The surface covered by this antibody Fv is a helix and the loop and strand that follow it, an acidic patch broken up by aromatic side chains. It belongs to a CDI immunity protein domain-containing protein from Moraxella.

Target sequence: MNTIFNNIDVLDKFSTAKLFFNLVYQDNYFLTVIDYLIDRHGFVSDDIGCVFPDPDSYYEEDHFDGVRFFIGGQELTVSDDEFKNLLYEACEKYNKIHPNYNFFGTEPD

Starting Fv: VH: QVQLLESGGKLVKPGGSLRLSCAASGFSFDYYQMIWIRQAPGKGLEWISYIGYDGNRKIYADSLMGRFTISRDNAKNSLYLQMNSLRTEDTAVYYCARLSQLKHDKILSPNIIDHWGQGTLVTVSS VL: DIVMTQSPLSLPVTPGEPASISCRSSQSLLDPLGLDLLEWYLQKPGQSPQLLIYLASERFSGVPDRFSGSGSGTDFTLKISRVEAEDAGVYYCMQSDRRRFTFGGGTKVEIK

Predicted complex (target, then binder):
């Protein structure tokens, strides 16, 4: 399989985000990207990305609510809860294709 | 202006406990991962612990796991390090530090240490 | 664990002369995206460390262009083209690997 989200409907509210996860999966960046996104560490490669707000930024485009996915000129901003659900779903779909990986494991206190 | 101010360092006997604090101001504290780094007198820098922006992910240097606990209170803009079972080799200046991403062209950096506190001295001695 | 080895340990330099500091890692510091996760920090006497270089070669904001970083994989170099008095201090390389950090042992640059 070359995708983790299959049969994405163009009318799907989350199509841009699902396409983003498919692109990073196809480019063999999926594990690195999930590790970044779990800590709200942004990822941008060429014209695709998933970025988080920075209210301290000089740049106005960094002042937004939620989480922003983009692919070229297409943007989707989702709520933090929607982002968490998309992230968990992407990881679950990855694990259906690959050996189980503990994406959300933490070090003991 | 970003400021990080450590406090709580003092003289403690081996086997004792101590809690360090780091007061943050001038930035949106709950958006940033934070770390503790120490420097023994006359020695180099040693990373101790990492905490995620929301306090959920906590990571420790292998040799210190189990004795030290990192925590944060985002409502108070404060970072903490609880140190238990202190040893003489824990004597050091302890720094809190902020991790941040820098945008370079179309690439975000990994987390870099862009701000350091001034440090607080912990002395563990009989 | 990744081991970071710096040389030389001490580097006396005459003002206006170049300086070169080496850092070697026990493992490649290239991430899956081909970026070298290597940083350089300067700790001036009596001060907290400050970032100079990230991604092996990118200067942090406000760092003079006499500082340059180079190298890839396991071997990295920090160069100062013309050392000034305010450049004195201890230089550390550091690797970051997803929330774990390792510093080199440091190189003390002394102005003579």

Binder residues are marked HC (heavy chain) or LC (light chain), and unmarked residues are the target's. Numbering runs sequentially along each chain, not by an antibody scheme. Every structure and every verdict on binding here is computed, not measured.

At the start, HC Gln33, Tyr50 and Arg57 and LC Arg99 converge on Asp39 in the target helix. CDR-H3 lies along His41, Gly42 and Val44, while CDR-H1 reaches Pro55 and Asp56. Each step makes substitutions in the baseline, the best design so far, and is judged against it.

The first step, HC Y31V in CDR-H1, is predicted to be neutral. The tyrosine rests against Pro53 and Pro55, whereas the smaller valine reaches only Pro55. A modest nonpolar contact seems sufficient here, but it brings no advantage, and the baseline stands.

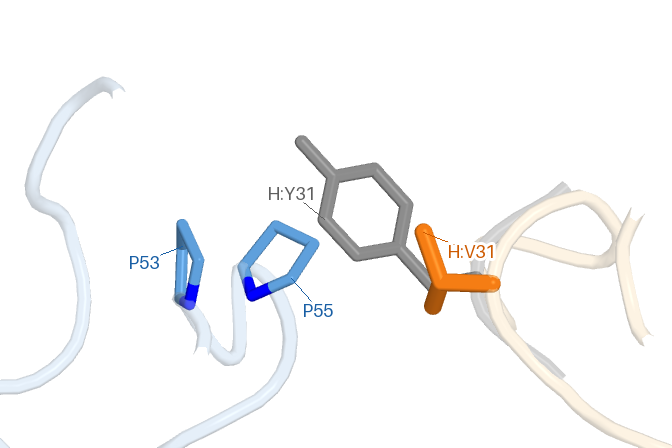
HC Y31V beside Pro53 and Pro55, with the old side chain gray, the new one orange and target residues blue. The close-ups each come from a single predicted structure, whose polar contacts are dashed; only those that persist from model to model count as bonds in the text.

HC S28Q, in the same loop, leaves expected affinity about where it was. Serine hydrogen-bonds to Asp56 through both backbone and side chain; glutamine gives this up and leans on Pro55. HC Asn111 also loses touch with His41. These contacts appear dispensable or replaceable, and serine stays.

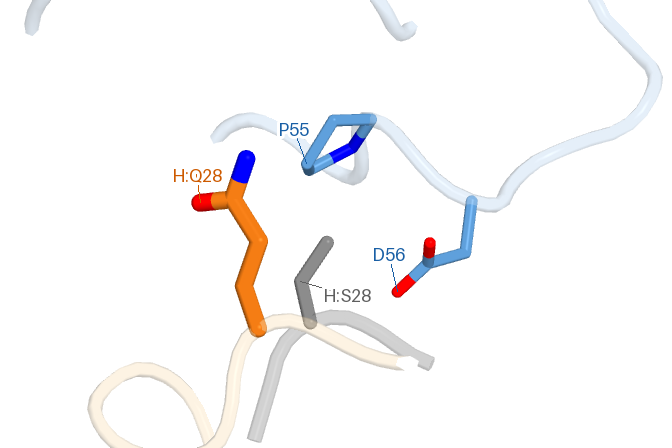
HC S28Q with Pro55 and Asp56.

With HC K58N+P110S, the design is about as likely to bind, by the model. HC Lys58 in CDR-H2 lies against Asp109, which asparagine no longer holds. In CDR-H3, serine only grazes His41, as proline did. HC His104 picks up Tyr59 and Asp62 while HC Leu108 loses Val44, so gains and losses may cancel. Neither substitution is kept.

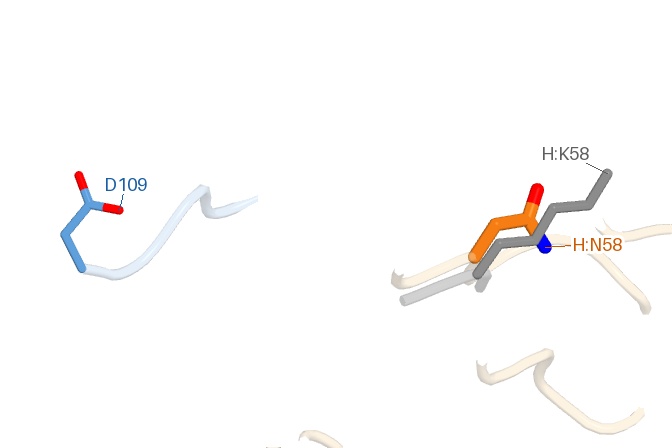
HC K58N near Asp109.

HC Y53R+K58Y, both in CDR-H2, is level with the baseline by the score. HC Tyr53 sits against Asp39 and Arg40. Its replacement retains only Arg40, bringing like charges together, and the new HC Tyr58 trades Asp109 for a faint brush with Thr106 and Glu107. The contacts do not explain why the apparent repulsion goes unpunished. The baseline is unchanged.

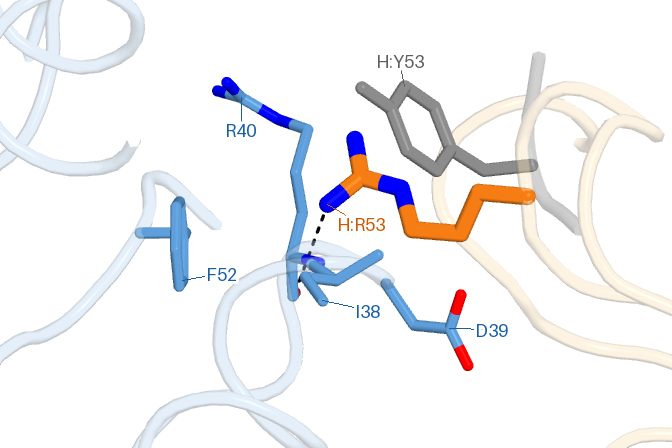
HC Y53R among Ile38, Asp39, Arg40 and Phe52.

For HC S28L + LC L33I, the prediction is again neutral. HC Leu28 keeps the backbone hydrogen bond to Asp56 and exchanges the side-chain one for contact with Pro55. In CDR-L1, isoleucine covers Tyr29 and Phe43 just as leucine does, suggesting that this aromatic patch accepts either aliphatic shape. The pair is set aside.

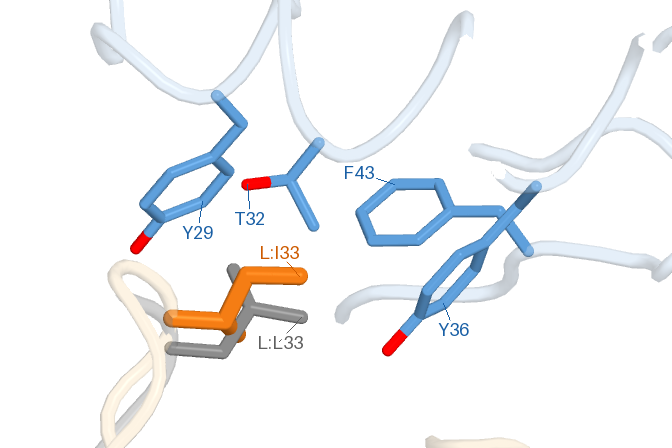
LC L33I facing Tyr29, Thr32, Tyr36 and Phe43.

HC R57H in CDR-H2 makes neither a better nor a poorer predicted binder. Arginine forms salt bridges with Asp35 and Asp39. Histidine, shorter and mostly uncharged, loses them but hydrogen-bonds to Asp39 and still lies against Ile38. A donor with some bulk may be enough, perhaps because LC Arg99 still pairs with both aspartates. Arginine remains.

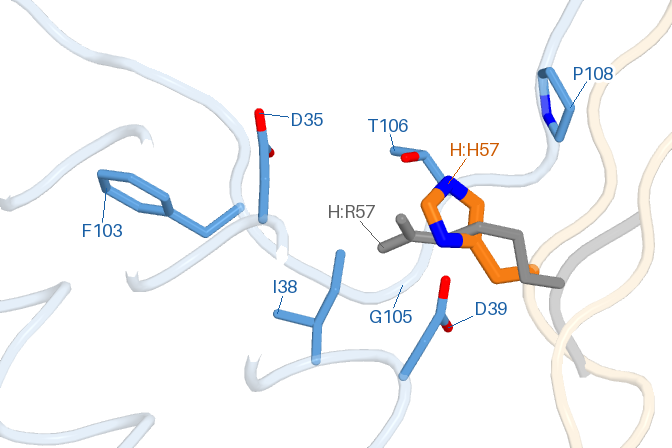
HC R57H with Asp35, Ile38, Asp39 and neighbouring target residues.

HC Y50N + LC R100K is expected to have little effect on affinity. The hydrogen bond from HC Tyr50 in CDR-H2 to Asp39 disappears, as does the salt bridge from LC Arg100 in CDR-L3 to Glu107, and neither replacement finds a stable partner. HC Gln33 switches from the backbone of Asp39 to its side chain, which may compensate. Neither substitution is adopted.

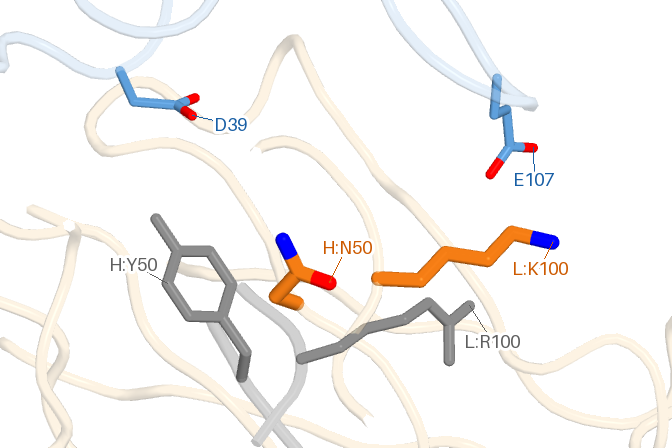
HC Y50N + LC R100K with Asp39 and Glu107.

The next step, HC G52N in CDR-H2, is expected to enhance affinity. Glycine has no side chain and makes no lasting contact, whereas asparagine settles against Asp39 and hydrogen-bonds to it. Although HC Arg57 loses Thr106 and LC Arg99 loses its bond to the Asp35 backbone, supplying a small donor beside the carboxylate apparently counts for more. This design becomes the baseline.

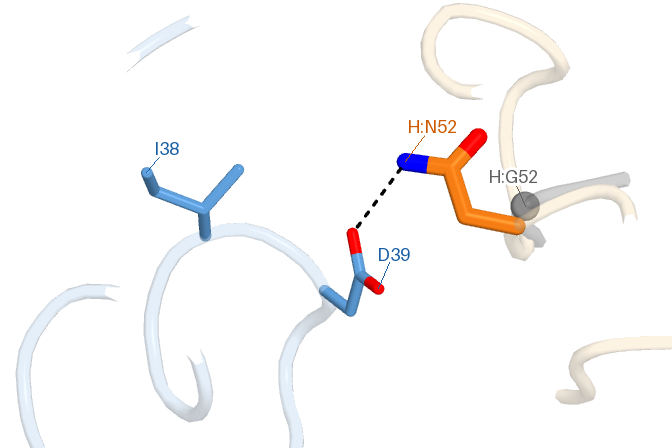
HC G52N next to Ile38 and Asp39.

HC Q101E+L108M, in CDR-H3, is no more or less likely to bind, by the model. Glutamate reproduces glutamine's hydrogen bonds to His41 and the Gly42 backbone. Methionine adds Phe43 to leucine's contacts with Gly42 and Val44, but HC Gln33 loses its bond to the Asp39 backbone and HC Asn111 packs less against His41. The exchange looks even and is not carried forward.

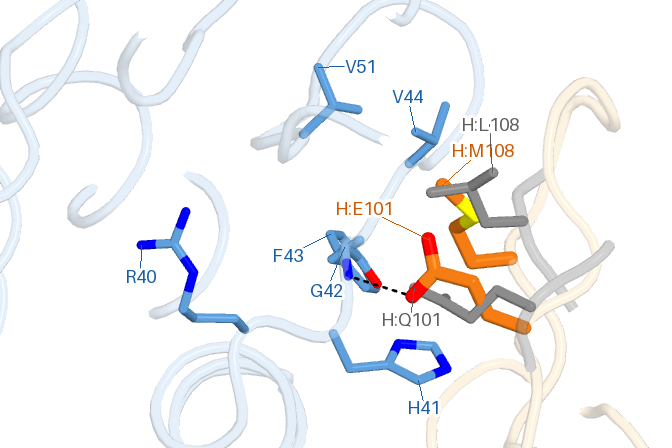
HC Q101E+L108M along Arg40 to Val44, with Val51.

HC L108I is predicted to be neutral on this baseline. Isoleucine touches Gly42 and Val44 just as leucine does, and nothing else shifts. With the same size and the same partners, it has little to add, so leucine stays.

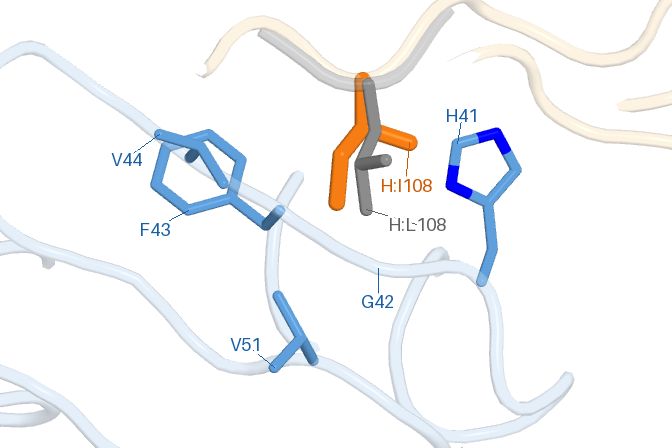
HC L108I beside His41 to Val44 and Val51.

LC R99K in CDR-L3 ties with the baseline by the score. Lysine preserves the salt bridges to Asp35 and Asp39, and also rests on Asp35 and bonds to its backbone. The positive charge probably matters more than the group that carries it. Arginine is retained.

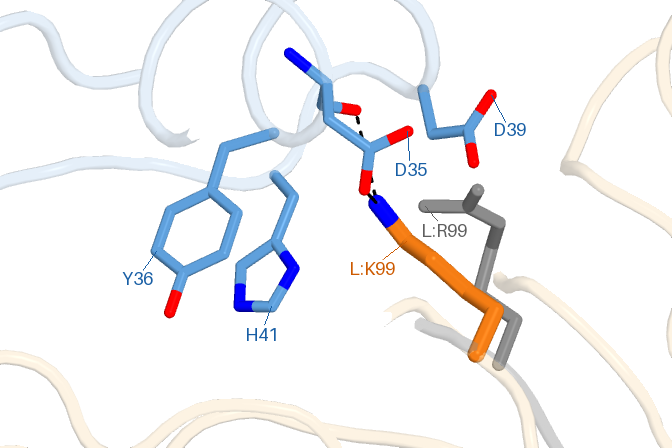
LC R99K with Asp35, Tyr36, Asp39 and His41.

HC Y50S+P110S is a poorer predicted binder. HC Ser50 loses the tyrosine's hydrogen bond to Asp39, HC Gln33 lets go of that residue's backbone, and HC Ser110 still only skims His41. A new salt bridge from LC Arg98 to Asp35 does not make up the difference. Thinner support around Asp39 is a plausible cause, but the substitutions are not separated, and HC Y50N lost the same tyrosine bond without penalty in another setting. Both are discarded.

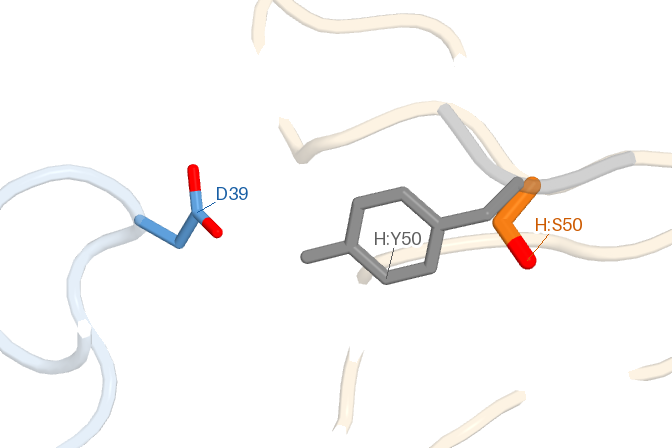
HC Y50S near Asp39.

HC P110G+N111Y, in CDR-H3, is predicted to be beneficial. Where proline hardly meets His41, the glycine backbone hydrogen-bonds to both Tyr36 and His41. Glycine is flexible and has the amide hydrogen that proline lacks, which may let the loop fit more closely. Tyrosine keeps asparagine's packing against His41, though not its backbone hydrogen bond. The credit belongs to the pair, which enters the baseline.

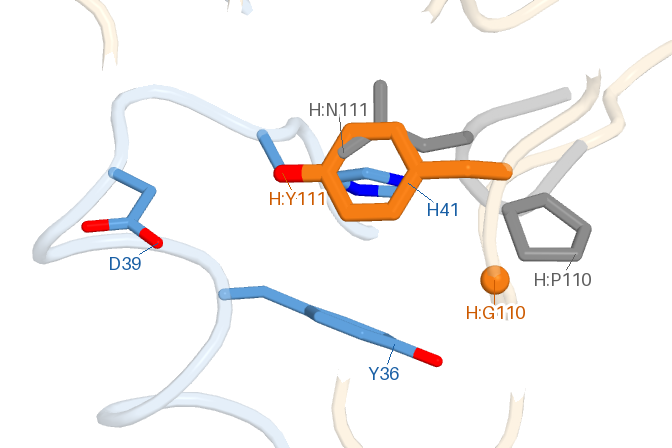
HC P110G+N111Y with Tyr36, Asp39 and His41.

HC Y50D+I59E, in CDR-H2, is expected to reduce affinity sharply. Aspartate loses the tyrosine's bond to Asp39, and glutamate, replacing an isoleucine with no firm contact in this baseline, only brushes Gly105 and Thr106. HC Asn52 and Gln33 also lose their hydrogen bonds to Asp39, and HC Tyr32 its bond to Asp56. Added negative charge facing an acidic surface probably unsettles the network, although neither substitution can be blamed alone. The baseline holds.

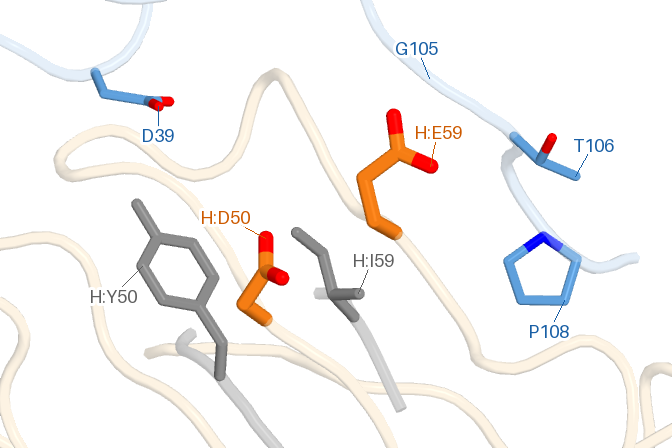
HC Y50D+I59E with Asp39, Gly105, Thr106 and Pro108.

HC Q33R in CDR-H1 is far inferior by the score. Glutamine fits against Asp39 and bonds to its backbone. Arginine bonds to the backbones of Asp39 and Arg40 and lies on His41, but it gives up the packing on Asp39 and forms no salt bridge. The contacts only partly explain so large a drop; the longer, charged side chain may crowd this spot near Arg40. Glutamine stays.

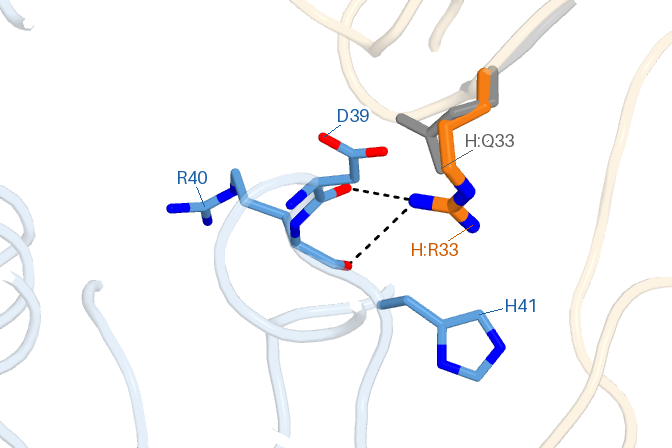
HC Q33R against Asp39, Arg40 and His41.

HC L108I, now made alongside HC Gly110 and Tyr111, yields a better predicted binder. Isoleucine adds Phe43 to the contacts with Gly42 and Val44 and forms a backbone-to-backbone hydrogen bond with Val44. HC Lys106 pairs with Asp46 in the same way. Beta-branched residues favor extended backbones, so isoleucine may help CDR-H3 align with the target strand. Since the same substitution was neutral earlier, its benefit seems to depend on the remodelled loop. It is kept.

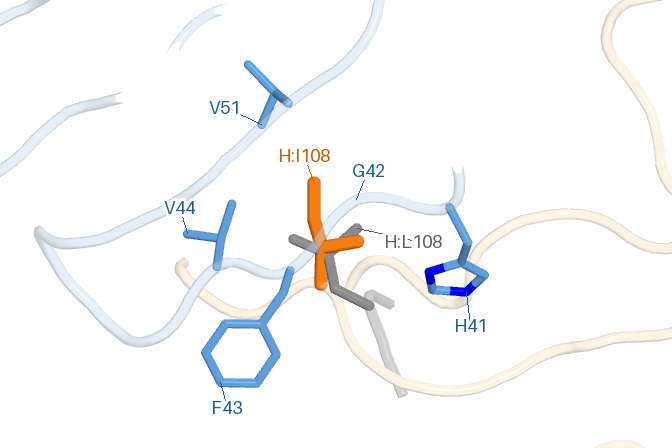
HC L108I in the altered loop, beside His41 to Val44 and Val51.

The best design overall carries HC G52N+L108I+P110G+N111Y. It is a far better predicted binder than the starting Fv, and its interface is modelled with confidence.

Final Fv: VH: QVQLLESGGKLVKPGGSLRLSCAASGFSFDYYQMIWIRQAPGKGLEWISYINYDGNRKIYADSLMGRFTISRDNAKNSLYLQMNSLRTEDTAVYYCARLSQLKHDKIISGYIIDHWGQGTLVTVSS VL: DIVMTQSPLSLPVTPGEPASISCRSSQSLLDPLGLDLLEWYLQKPGQSPQLLIYLASERFSGVPDRFSGSGSGTDFTLKISRVEAEDAGVYYCMQSDRRRFTFGGGTKVEIK

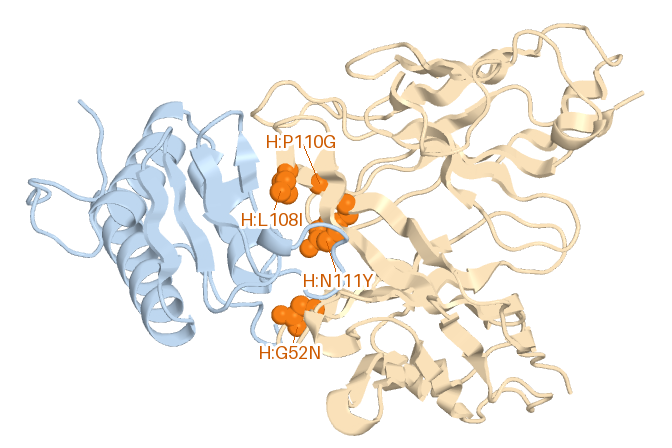
The whole final complex, with the target pale blue, the binder pale orange and side chains that differ from the start as orange spheres.

The predictions favor a binder that surrounds Asp39 with well-fitting partners: glutamine at HC 33, tyrosine at HC 50 and asparagine at HC 52. Nearby, HC Arg57 and LC Arg99 answer the charges of Asp35 and Asp39, with histidine tolerated at the former and lysine at the latter.

They also favor a CDR-H3 whose backbone engages the target directly. HC Gly110 bonds to Tyr36 and His41, and its partner HC Tyr111 covers His41. In that setting, beta-branched HC Ile108 lies along Gly42 to Val44, and HC Lys106 continues the pairing at Asp46. An aliphatic side chain at LC 33 suits Tyr29 and Phe43, while HC 28, 31 and 58 at the margins appear permissive.

The things to avoid, by the model, are arginine at HC 33, acidic residues together at HC 50 and 59, and serines together at HC 50 and 110. Even on this acidic surface, the predicted gains come from uncharged residues that fit closely and add hydrogen bonds.